# Side-chain replacements in a nanobody against a ribonuclease P protein

The target was the protein component of ribonuclease P, the enzyme that matures tRNA 5′ ends, from Alphaproteobacteria. The site comprised β-strands and their flanking helices and loops.

Target sequence: MDRLRQRADFVAAASGPRMASPAFVVQSRPRDDAGPVRVGFTVTKKVGTATERNRVRRRLRELVKRLDVISMRPHHDYVIVGRRAALDRGFETMFNDLRSALSRLERQTPRQPSDPKPHANSRTRSSE

Starting binder, a 121-residue nanobody: QWQLVESGGGLVQAGGSLRLSCTASGRTSDVLGSGWYRQTAGNEREWVAFIYRNGRIDYADSVKGRFTISRDNAKNTVYLQMNSLKPEDTAVYYCARWVLRDDNGFGHDYWGQGTPVTVSS

The two are predicted to dock like this:
Amino acid sequence: MDRLRQRADFVAAASGPRMASPAFVVQSRPRDDAGPVRVGFTVTKKVGTATERNRVRRRLRELVKRLDVISMRPHHDYVIVGRRAALDRGFETMFNDLRSALSRLERQTPRQPSDPKPHANSRTRSSE
Amino acid sequence: QWQLVESGGGLVQAGGSLRLSCTASGRTSDVLGSGWYRQTAGNEREWVAFIYRNGRIDYADSVKGRFTISRDNAKNTVYLQMNSLKPEDTAVYYCARWVLRDDNGFGHDYWGQGTPVTVSS
Repeated sequence: MDRLRQRADFVAAASGPRMASPAFVVQSRPRDDAGPVRVGFTVTKKVGTATERNRVRRRLRELVKRLDVISMRPHHDYVIVGRRAALDRGFETMFNDLRSALSRLERQTPRQPSDPKPHANSRTRSSE
Repeated sequence: QWQLVESGGGLVQAGGSLRLSCTASGRTSDVLGSGWYRQTAGNEREWVAFIYRNGRIDYADSVKGRFTISRDNAKNTVYLQMNSLKPEDTAVYYCARWVLRDDNGFGHDYWGQGTPVTVSS
């Protein structure tokens, strides 16, 4: 199955909220299910050679692995579009950029009625 | 290579309990979360519960207060404790892992083969 075709149509439409930073652009898209957050990566040929594109994907992936998922909204897909600056921009700088972009996206994106409430408290009951 | 094996399904009377288990082989460093979905015949899979790498837990409204997701990282296993079961909980339950990959796809869900749960009235 070619998931890239369906995802490419979503990325090409690029109609959802977005936040740019020097090393990447963060896009978000609501889904019509109640499932958990999903994250995808796009690094186009304009970024560089295949080796350079693979490096950018790896660096962006490491940012997301470090990220606190609380910054992302369930029922949404997020796409991180790599830019050439991701090859050599400081990792801590990019991490702060990503957290900032996600925070700004959250304020732009209206809360939907089906979104989980922030009180998703780890003690599942008030007595904890 | 990722492999997910579910266990713990079966037949149970309404009001009863079951515990599902999902054990993964392979590395866990790329896993952003694990969860459970369920599917009845002729319908799309429905999300049930999810536990993220940082410990955050989310439940579908239909199971809140009755189901509890948990994990044992040493055993690479995620559990779903299902209490106060109802006939409408009858479904095939699928374990899923949300895993980052080094490609251009959207987030990656690895799925188990499913374990059937039947709740009799």

All structures and outcomes were computed predictions, not measurements. Both chains were numbered sequentially, without an antibody numbering scheme. Each round modified the baseline, meaning the best design so far, and all replacements were in the binder.

## Round 1: N54G/W98S/D109W

In the starting binder, N54 in CDR2 hydrogen-bonded to target D68. In CDR3, W98 lay against target V37 and V39, and D109 had no stable partner. With these replacements, engagement was predicted to be enhanced, and the variant became the baseline.

The binder shifted, with G54 and S98 hydrogen-bonding to the target backbone at L67 and V37, respectively. W109 covered target R31, G35, P36 and R38. This added burial may have helped, although no replacement was tested alone.

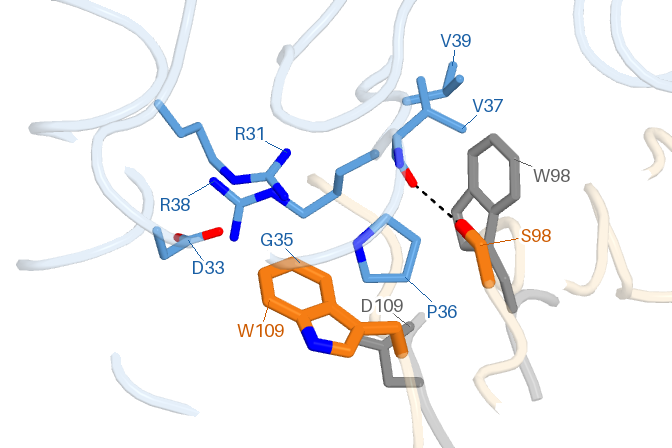
D109W and W98S near target R31 and G35–V39, with old side chains gray, new ones orange and target residues blue. Only one of the repeated predictions is pictured each time, with dashes for its possible hydrogen bonds; only those that persist from model to model count as bonds in the text.

## Round 2: N104D/F106Y/W109Y

In CDR3, N104 hydrogen-bonded to target V43 and R57, F106 sat among target F10, V39, G40 and V79, and W109 covered the patch around target P36. When the replacements were introduced, predicted affinity fell, and the baseline was kept.

No reliable pose emerged. One possible cost was placing a tyrosine hydroxyl in a largely nonpolar pocket.

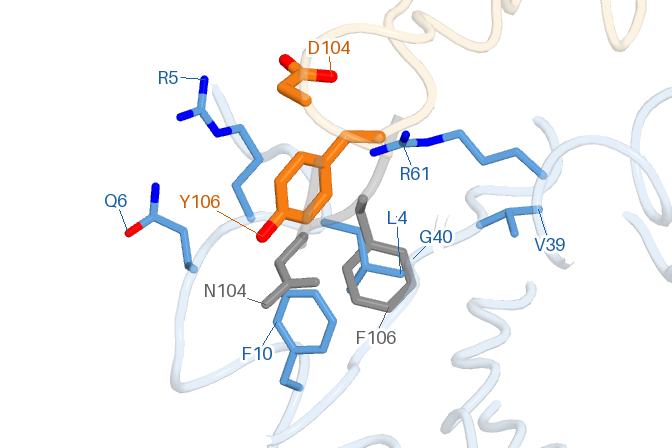
F106Y and N104D with target Q6, F10, V39, G40 and R61.

## Round 3: Y59R/G105L/W109Y

Y59 in CDR2 had no steady contact, G105 in CDR3 shared a backbone hydrogen bond with target F41, and W109 still covered target P36 and its surroundings. The modelled affinity conferred by this set far exceeded that of the baseline, and all three replacements were carried forward.

In a shifted pose, L105 rested on target Q6, Y109 only grazed target P36, and R59 remained unengaged. Framework W47 regained contact with target A34 and G35. The leucine contact or the overall reseating may have helped, and the broad tryptophan contact appeared dispensable.

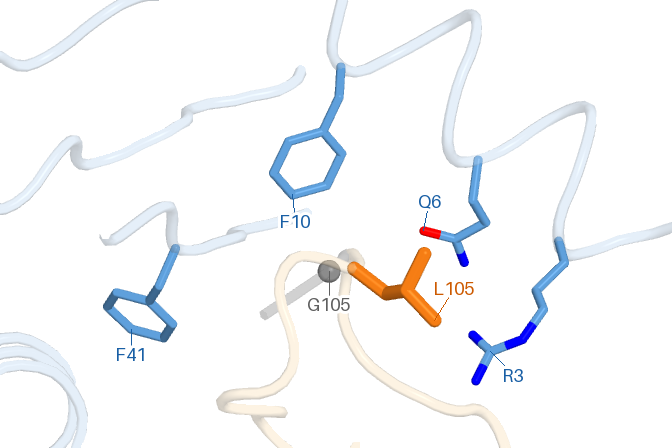
G105L with target R3, Q6, F10 and F41.

## Round 4: Y52H/D102L/G107I

Y52 in CDR2 contacted target P36, V37 and V69. In CDR3, D102 formed a salt bridge with target R61, and G107 bonded to the backbone of target V39. The computed verdict was a probable large loss in affinity, so the baseline stood.

The binder could not be placed with confidence. A branched side chain at 107 might have obstructed the close backbone pairing.

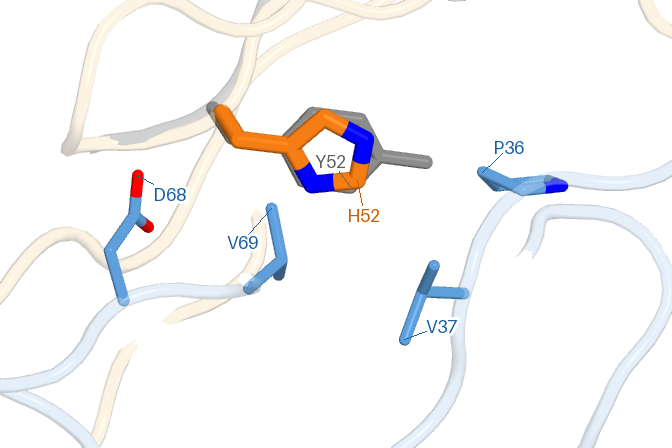
Y52H overlaid on the baseline pose, with target P36, V37, D68 and V69.

## Round 5: L32A/Y52V/L100V

L32 in CDR1 and Y52 both touched target V69, while L100 in CDR3 lay against target V39, R61, V64 and K65. The variant's affinity was estimated to be far lower than the baseline's, and it was set aside.

Its orientation was uncertain. All three side chains became smaller, plausibly leaving hydrophobic surfaces poorly filled.

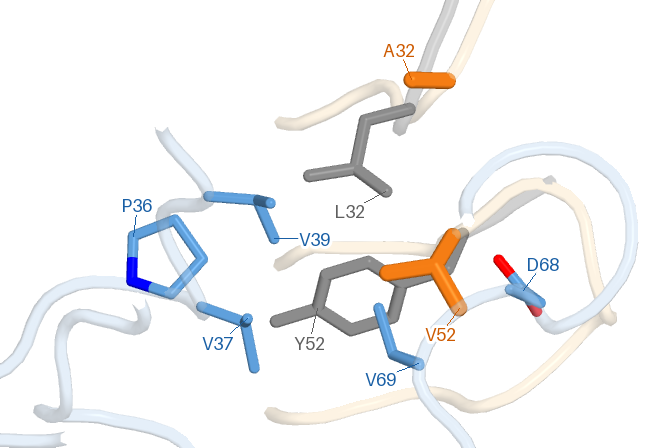
Y52V and L32A overlaid on the baseline pose, with target P36, V37, V39 and V69.

## Round 6: D30T/D58S/Y109R

D30 in CDR1 formed salt bridges with target R61 and K65, D58 in CDR2 touched target P74, and Y109 brushed target P36. With this set, engagement was predicted to be severely impaired, leaving the baseline unchanged.

No dependable complex was obtained. Removing acidic groups and adding arginine may have suited this basic surface poorly.

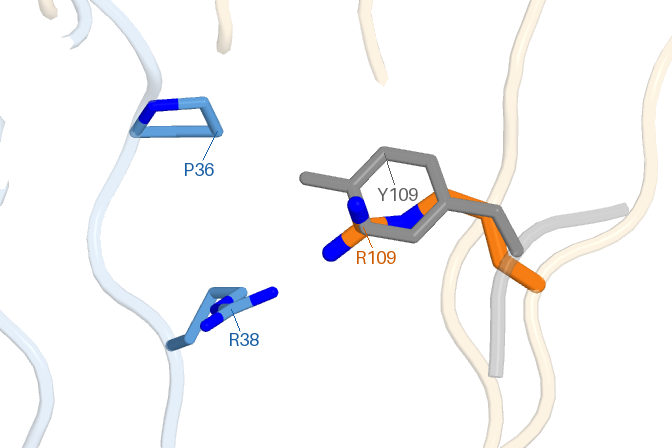
Y109R overlaid on the baseline pose, with target P36 and R38.

## Round 7: L32K/R101L/L105I

L32 and L105 rested on target V69 and Q6, respectively, and R101 in CDR3 lay near the similarly charged target R3. On making these replacements, predicted affinity fell sharply, and none was retained.

The new contacts could not be assigned. A lysine beside a nonpolar valine may have outweighed any relief of charge repulsion.

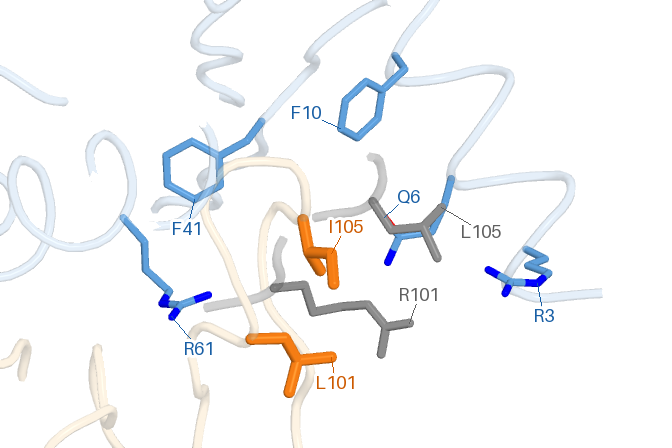
L105I and R101L overlaid on the baseline pose, with target R3, Q6, F10 and R61.

## Round 8: L105Y

L105 lay against target Q6. The modelled affinity conferred by tyrosine trailed that of the baseline, so leucine stayed.

Y105 touched target M1 and Q6 and hydrogen-bonded to target R3, but the binder moved and W47 left target A34 and G35. The larger ring may have gained local contacts at the expense of overall fit.

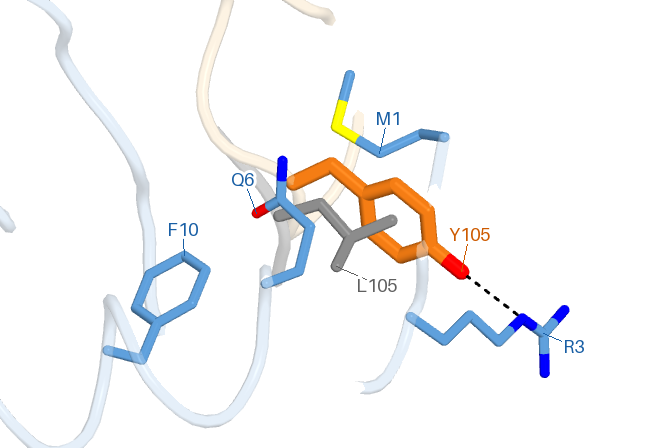
L105Y with target M1, R3, Q6 and F10.

## Round 9: S29Q/F50I/G54N

S29 in CDR1 grazed target K65. In CDR2, F50 lay on target P36, and the G54 backbone bonded to target D68. The prediction pointed to a large loss in affinity, and the baseline was kept.

The pose was unresolved. Losing an aromatic ring against proline was one plausible cause, inseparable here from the other changes.

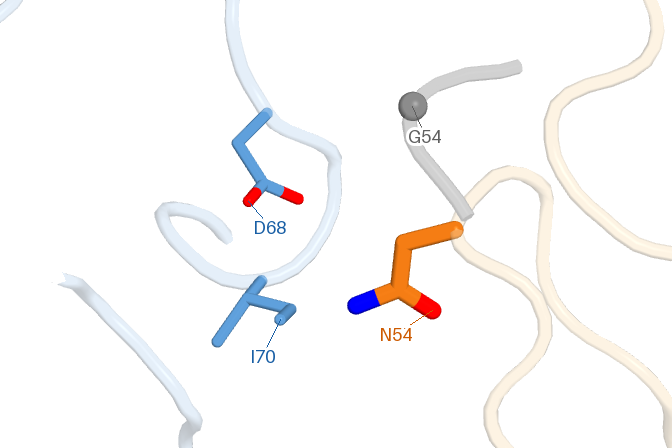
G54N with target D68 and I70.

## Round 10: L32I/L100E/D102N

L32 touched target V69, L100 lay between target V39 and the helix bearing V64, and D102 engaged target R57 and R61. Affinity was estimated to be far below the baseline's, and the variant was dropped.

No trustworthy arrangement was found. Despite nearby positive charges, glutamate at 100 may have been costly to bury against valines.

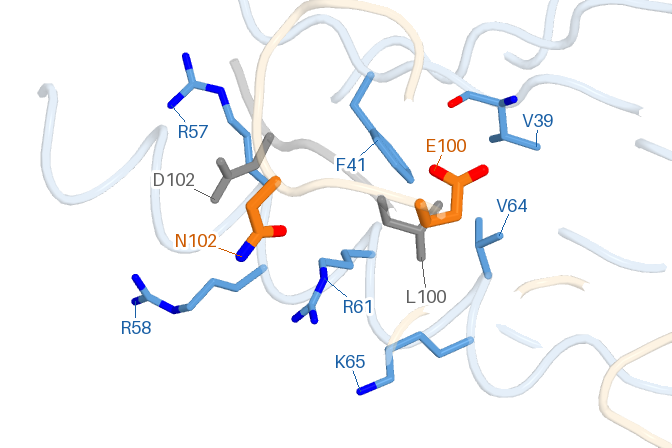
L100E and D102N with target V39, R57, R61, V64 and K65.

## Round 11: Y52F/G54N/L105Y

Y52 hydrogen-bonded to the backbone of target V37, G54 bonded to target D68, and L105 touched target Q6. With these replacements, engagement was expected to be greatly impaired, and the baseline stood.

The binding geometry remained uncertain. L105Y had been unfavorable alone, and losing the Y52 hydroxyl or the flexibility of G54 may have added to the cost.

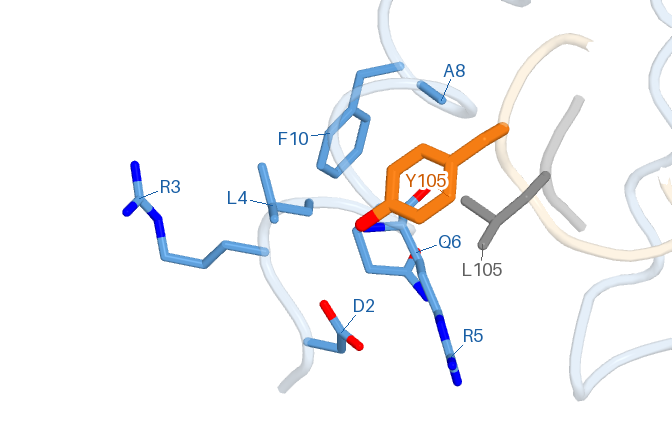
L105Y with target R3, Q6 and F10.

## Round 12: F50Y/R101E/N104L

F50 contacted target P36, R101 lay near target R3, and N104 bonded to the backbone of target V43. When this set was introduced, computed affinity dropped steeply, and it was not adopted.

No convincing pose resulted. Leucine cannot form side-chain hydrogen bonds, which may have offset any benefit from reversing the charge at 101.

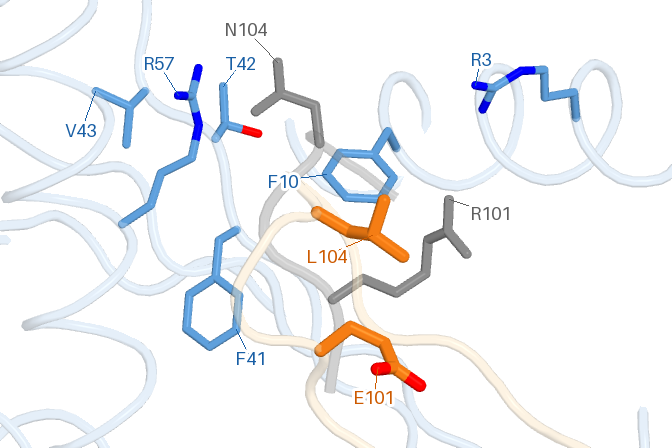
N104L and R101E overlaid on the baseline pose, with target R3, T42, V43 and R57.

## Round 13: D58N

D58 rested against target P74. The predicted affinity conferred by asparagine trailed that of the baseline, so aspartate stayed.

N58 had no lasting contact, and the binder shifted, drawing W47 away from target A34 and G35. The contacts did not explain why so similar a side chain moved the pose.

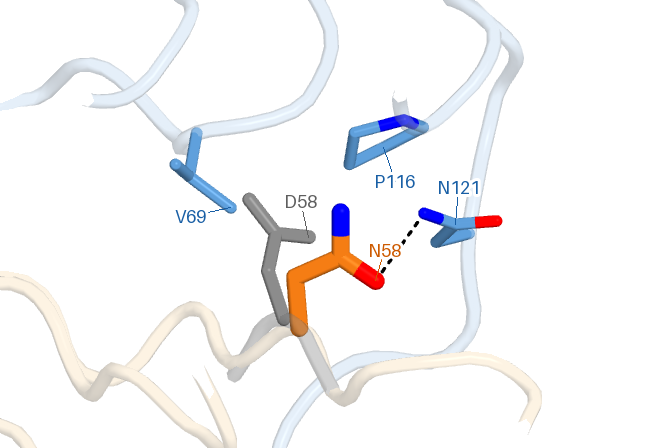
D58N with target V69, P116 and N121, with the baseline binder laid onto the new pose.

## Round 14: D58N/N104D/F106L

D58 touched target P74, N104 bonded to target V43, and F106 filled the pocket beside target F10. The modelling indicated a probable large loss in affinity, and the baseline was retained.

The variant had no well-defined placement. Beyond the cost seen for D58N alone, leucine may have filled the pocket less completely.

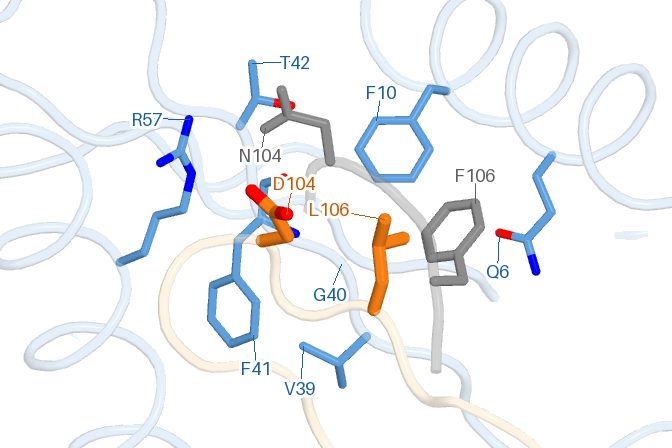
F106L and N104D overlaid on the baseline pose, with target F10, V39, T42 and R57.

## Round 15: D30Q/Y52L/L105A

D30 paired with target R61 and K65, Y52 contacted target P36, V37 and V69, and L105 met target Q6. The variant's affinity was estimated to be much lower than the baseline's, and it was discarded.

Its interface could not be modelled reliably. Losses of charge, aromatic surface and side-chain bulk could each have contributed.

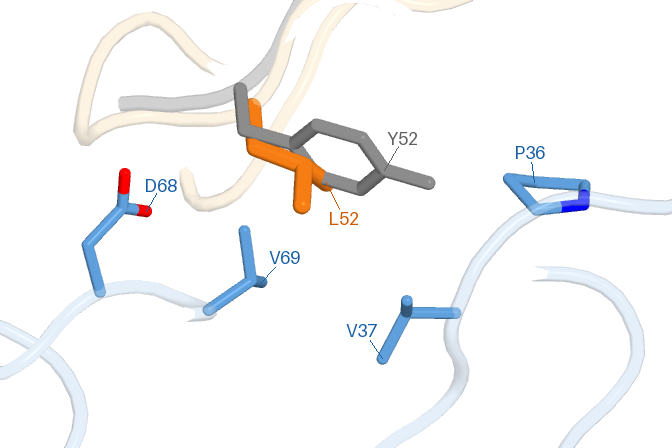
Y52L overlaid on the baseline pose, with target P36, V37 and V69.

## Round 16: S98Y

S98 had no stable target contact in this baseline. With tyrosine there, engagement was predicted to be enhanced, and the variant became the new baseline.

Y98 lay against target R38 and hydrogen-bonded to the backbone of target V39. L32 also reached target V39, and N104 regained target T42 and R57, although D102 lost its salt bridge to target R61. Tyrosine probably helped by bridging unused space to the target strand.

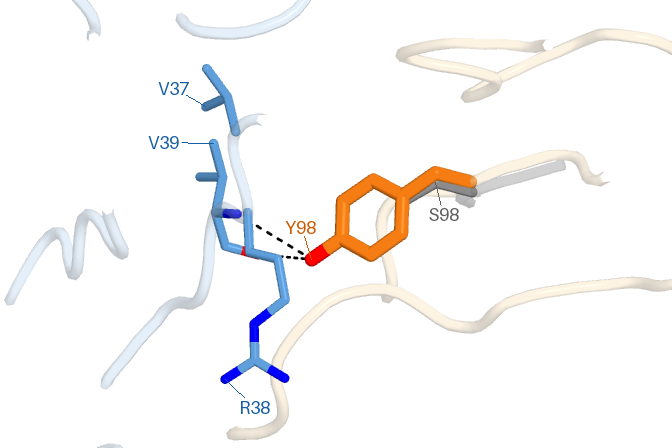
S98Y with target V37, R38 and V39.

## Round 17: N104D/L105Y/F106W

N104 engaged target T42, V43 and R57, L105 touched target Q6, and F106 occupied the pocket beside target F10. With these replacements in place, predicted affinity fell markedly, and the baseline stood.

W106 kept the pocket contacts and Y105 met target F10 and F41, but the binder shifted. D104 exchanged the asparagine's contacts for a backbone hydrogen bond to target R61, and D30 lost its salt bridge to that arginine. The bulkier rings may have displaced the loop.

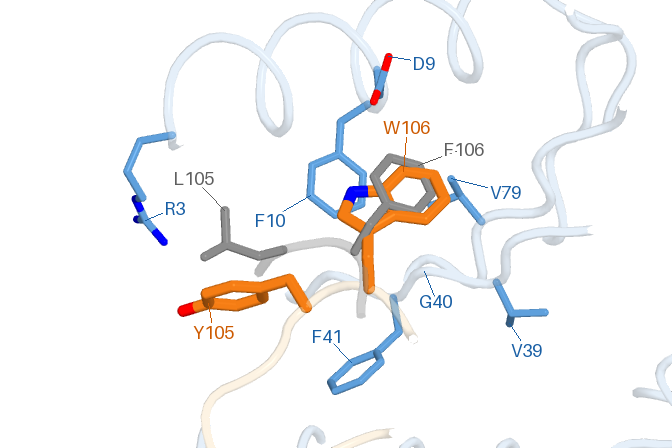
F106W and L105Y with target D9, F10, V39, F41 and V79.

## Round 18: F106H

F106 was surrounded by target Q6, D9, F10, R38, V39, G40, D77 and V79. The modelled affinity conferred by histidine fell far short of the baseline's, so phenylalanine stayed.

In an altered pose, H106 only skimmed target V39 and G40. The smaller, more polar ring was probably a poor match for the pocket's nonpolar interior.

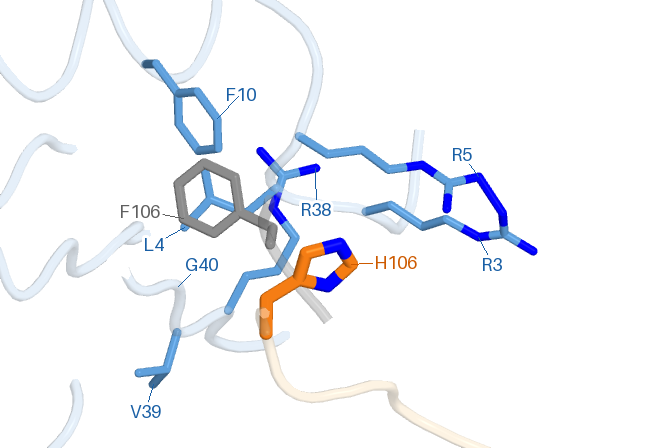
F106H with target F10, R38, V39 and G40.

## The best design and the target's preferences

The best design came from round 16 and carried N54G/Y59R/W98Y/G105L/D109Y relative to the start. Its predicted affinity was far higher than the starting binder's, and its interface was modelled with confidence.

Final sequence: QWQLVESGGGLVQAGGSLRLSCTASGRTSDVLGSGWYRQTAGNEREWVAFIYRGGRIDRADSVKGRFTISRDNAKNTVYLQMNSLKPEDTAVYYCARYVLRDDNLFGHYYWGQGTPVTVSS

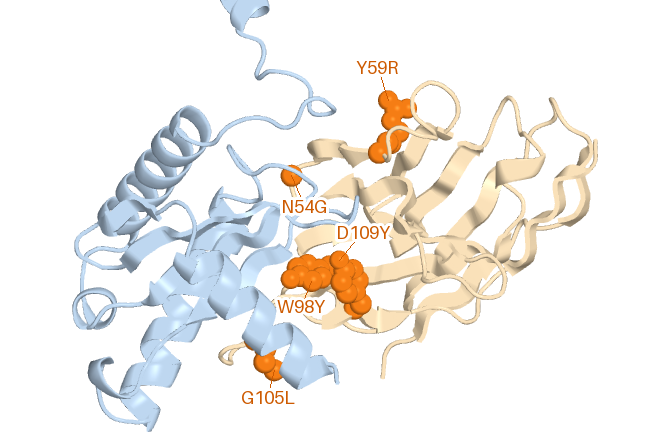
The final complex, with the target pale blue, the binder pale orange and side chains differing from the start as orange spheres.

The predictions favored a CDR3 lying along the target strand around V39, with phenylalanine in the pocket at binder position 106, tyrosine at 98 and leucine rather than tyrosine at 105. Single replacements supported these choices, as well as aspartate over asparagine at 58 in CDR2.

Other preferences rested on contacts and combined replacements, and were less certain. Binder W47, F50 and Y52 supplied aromatic surfaces around target P36, while L32 and L100 covered target valines. D30 offered a negative charge to target R61 and K65, N104 provided a neutral hydrogen-bonding group, and G54 and G107 bonded through their backbones.

The predictions disfavored histidine at 106, along with combinations that otherwise altered that ring, shrank or charged the interface leucines, or replaced D30, Y52 or N104. Extra bulk was favored where it reached unused surface while preserving the pose, as at 98, but added local contacts alone did not ensure a better design.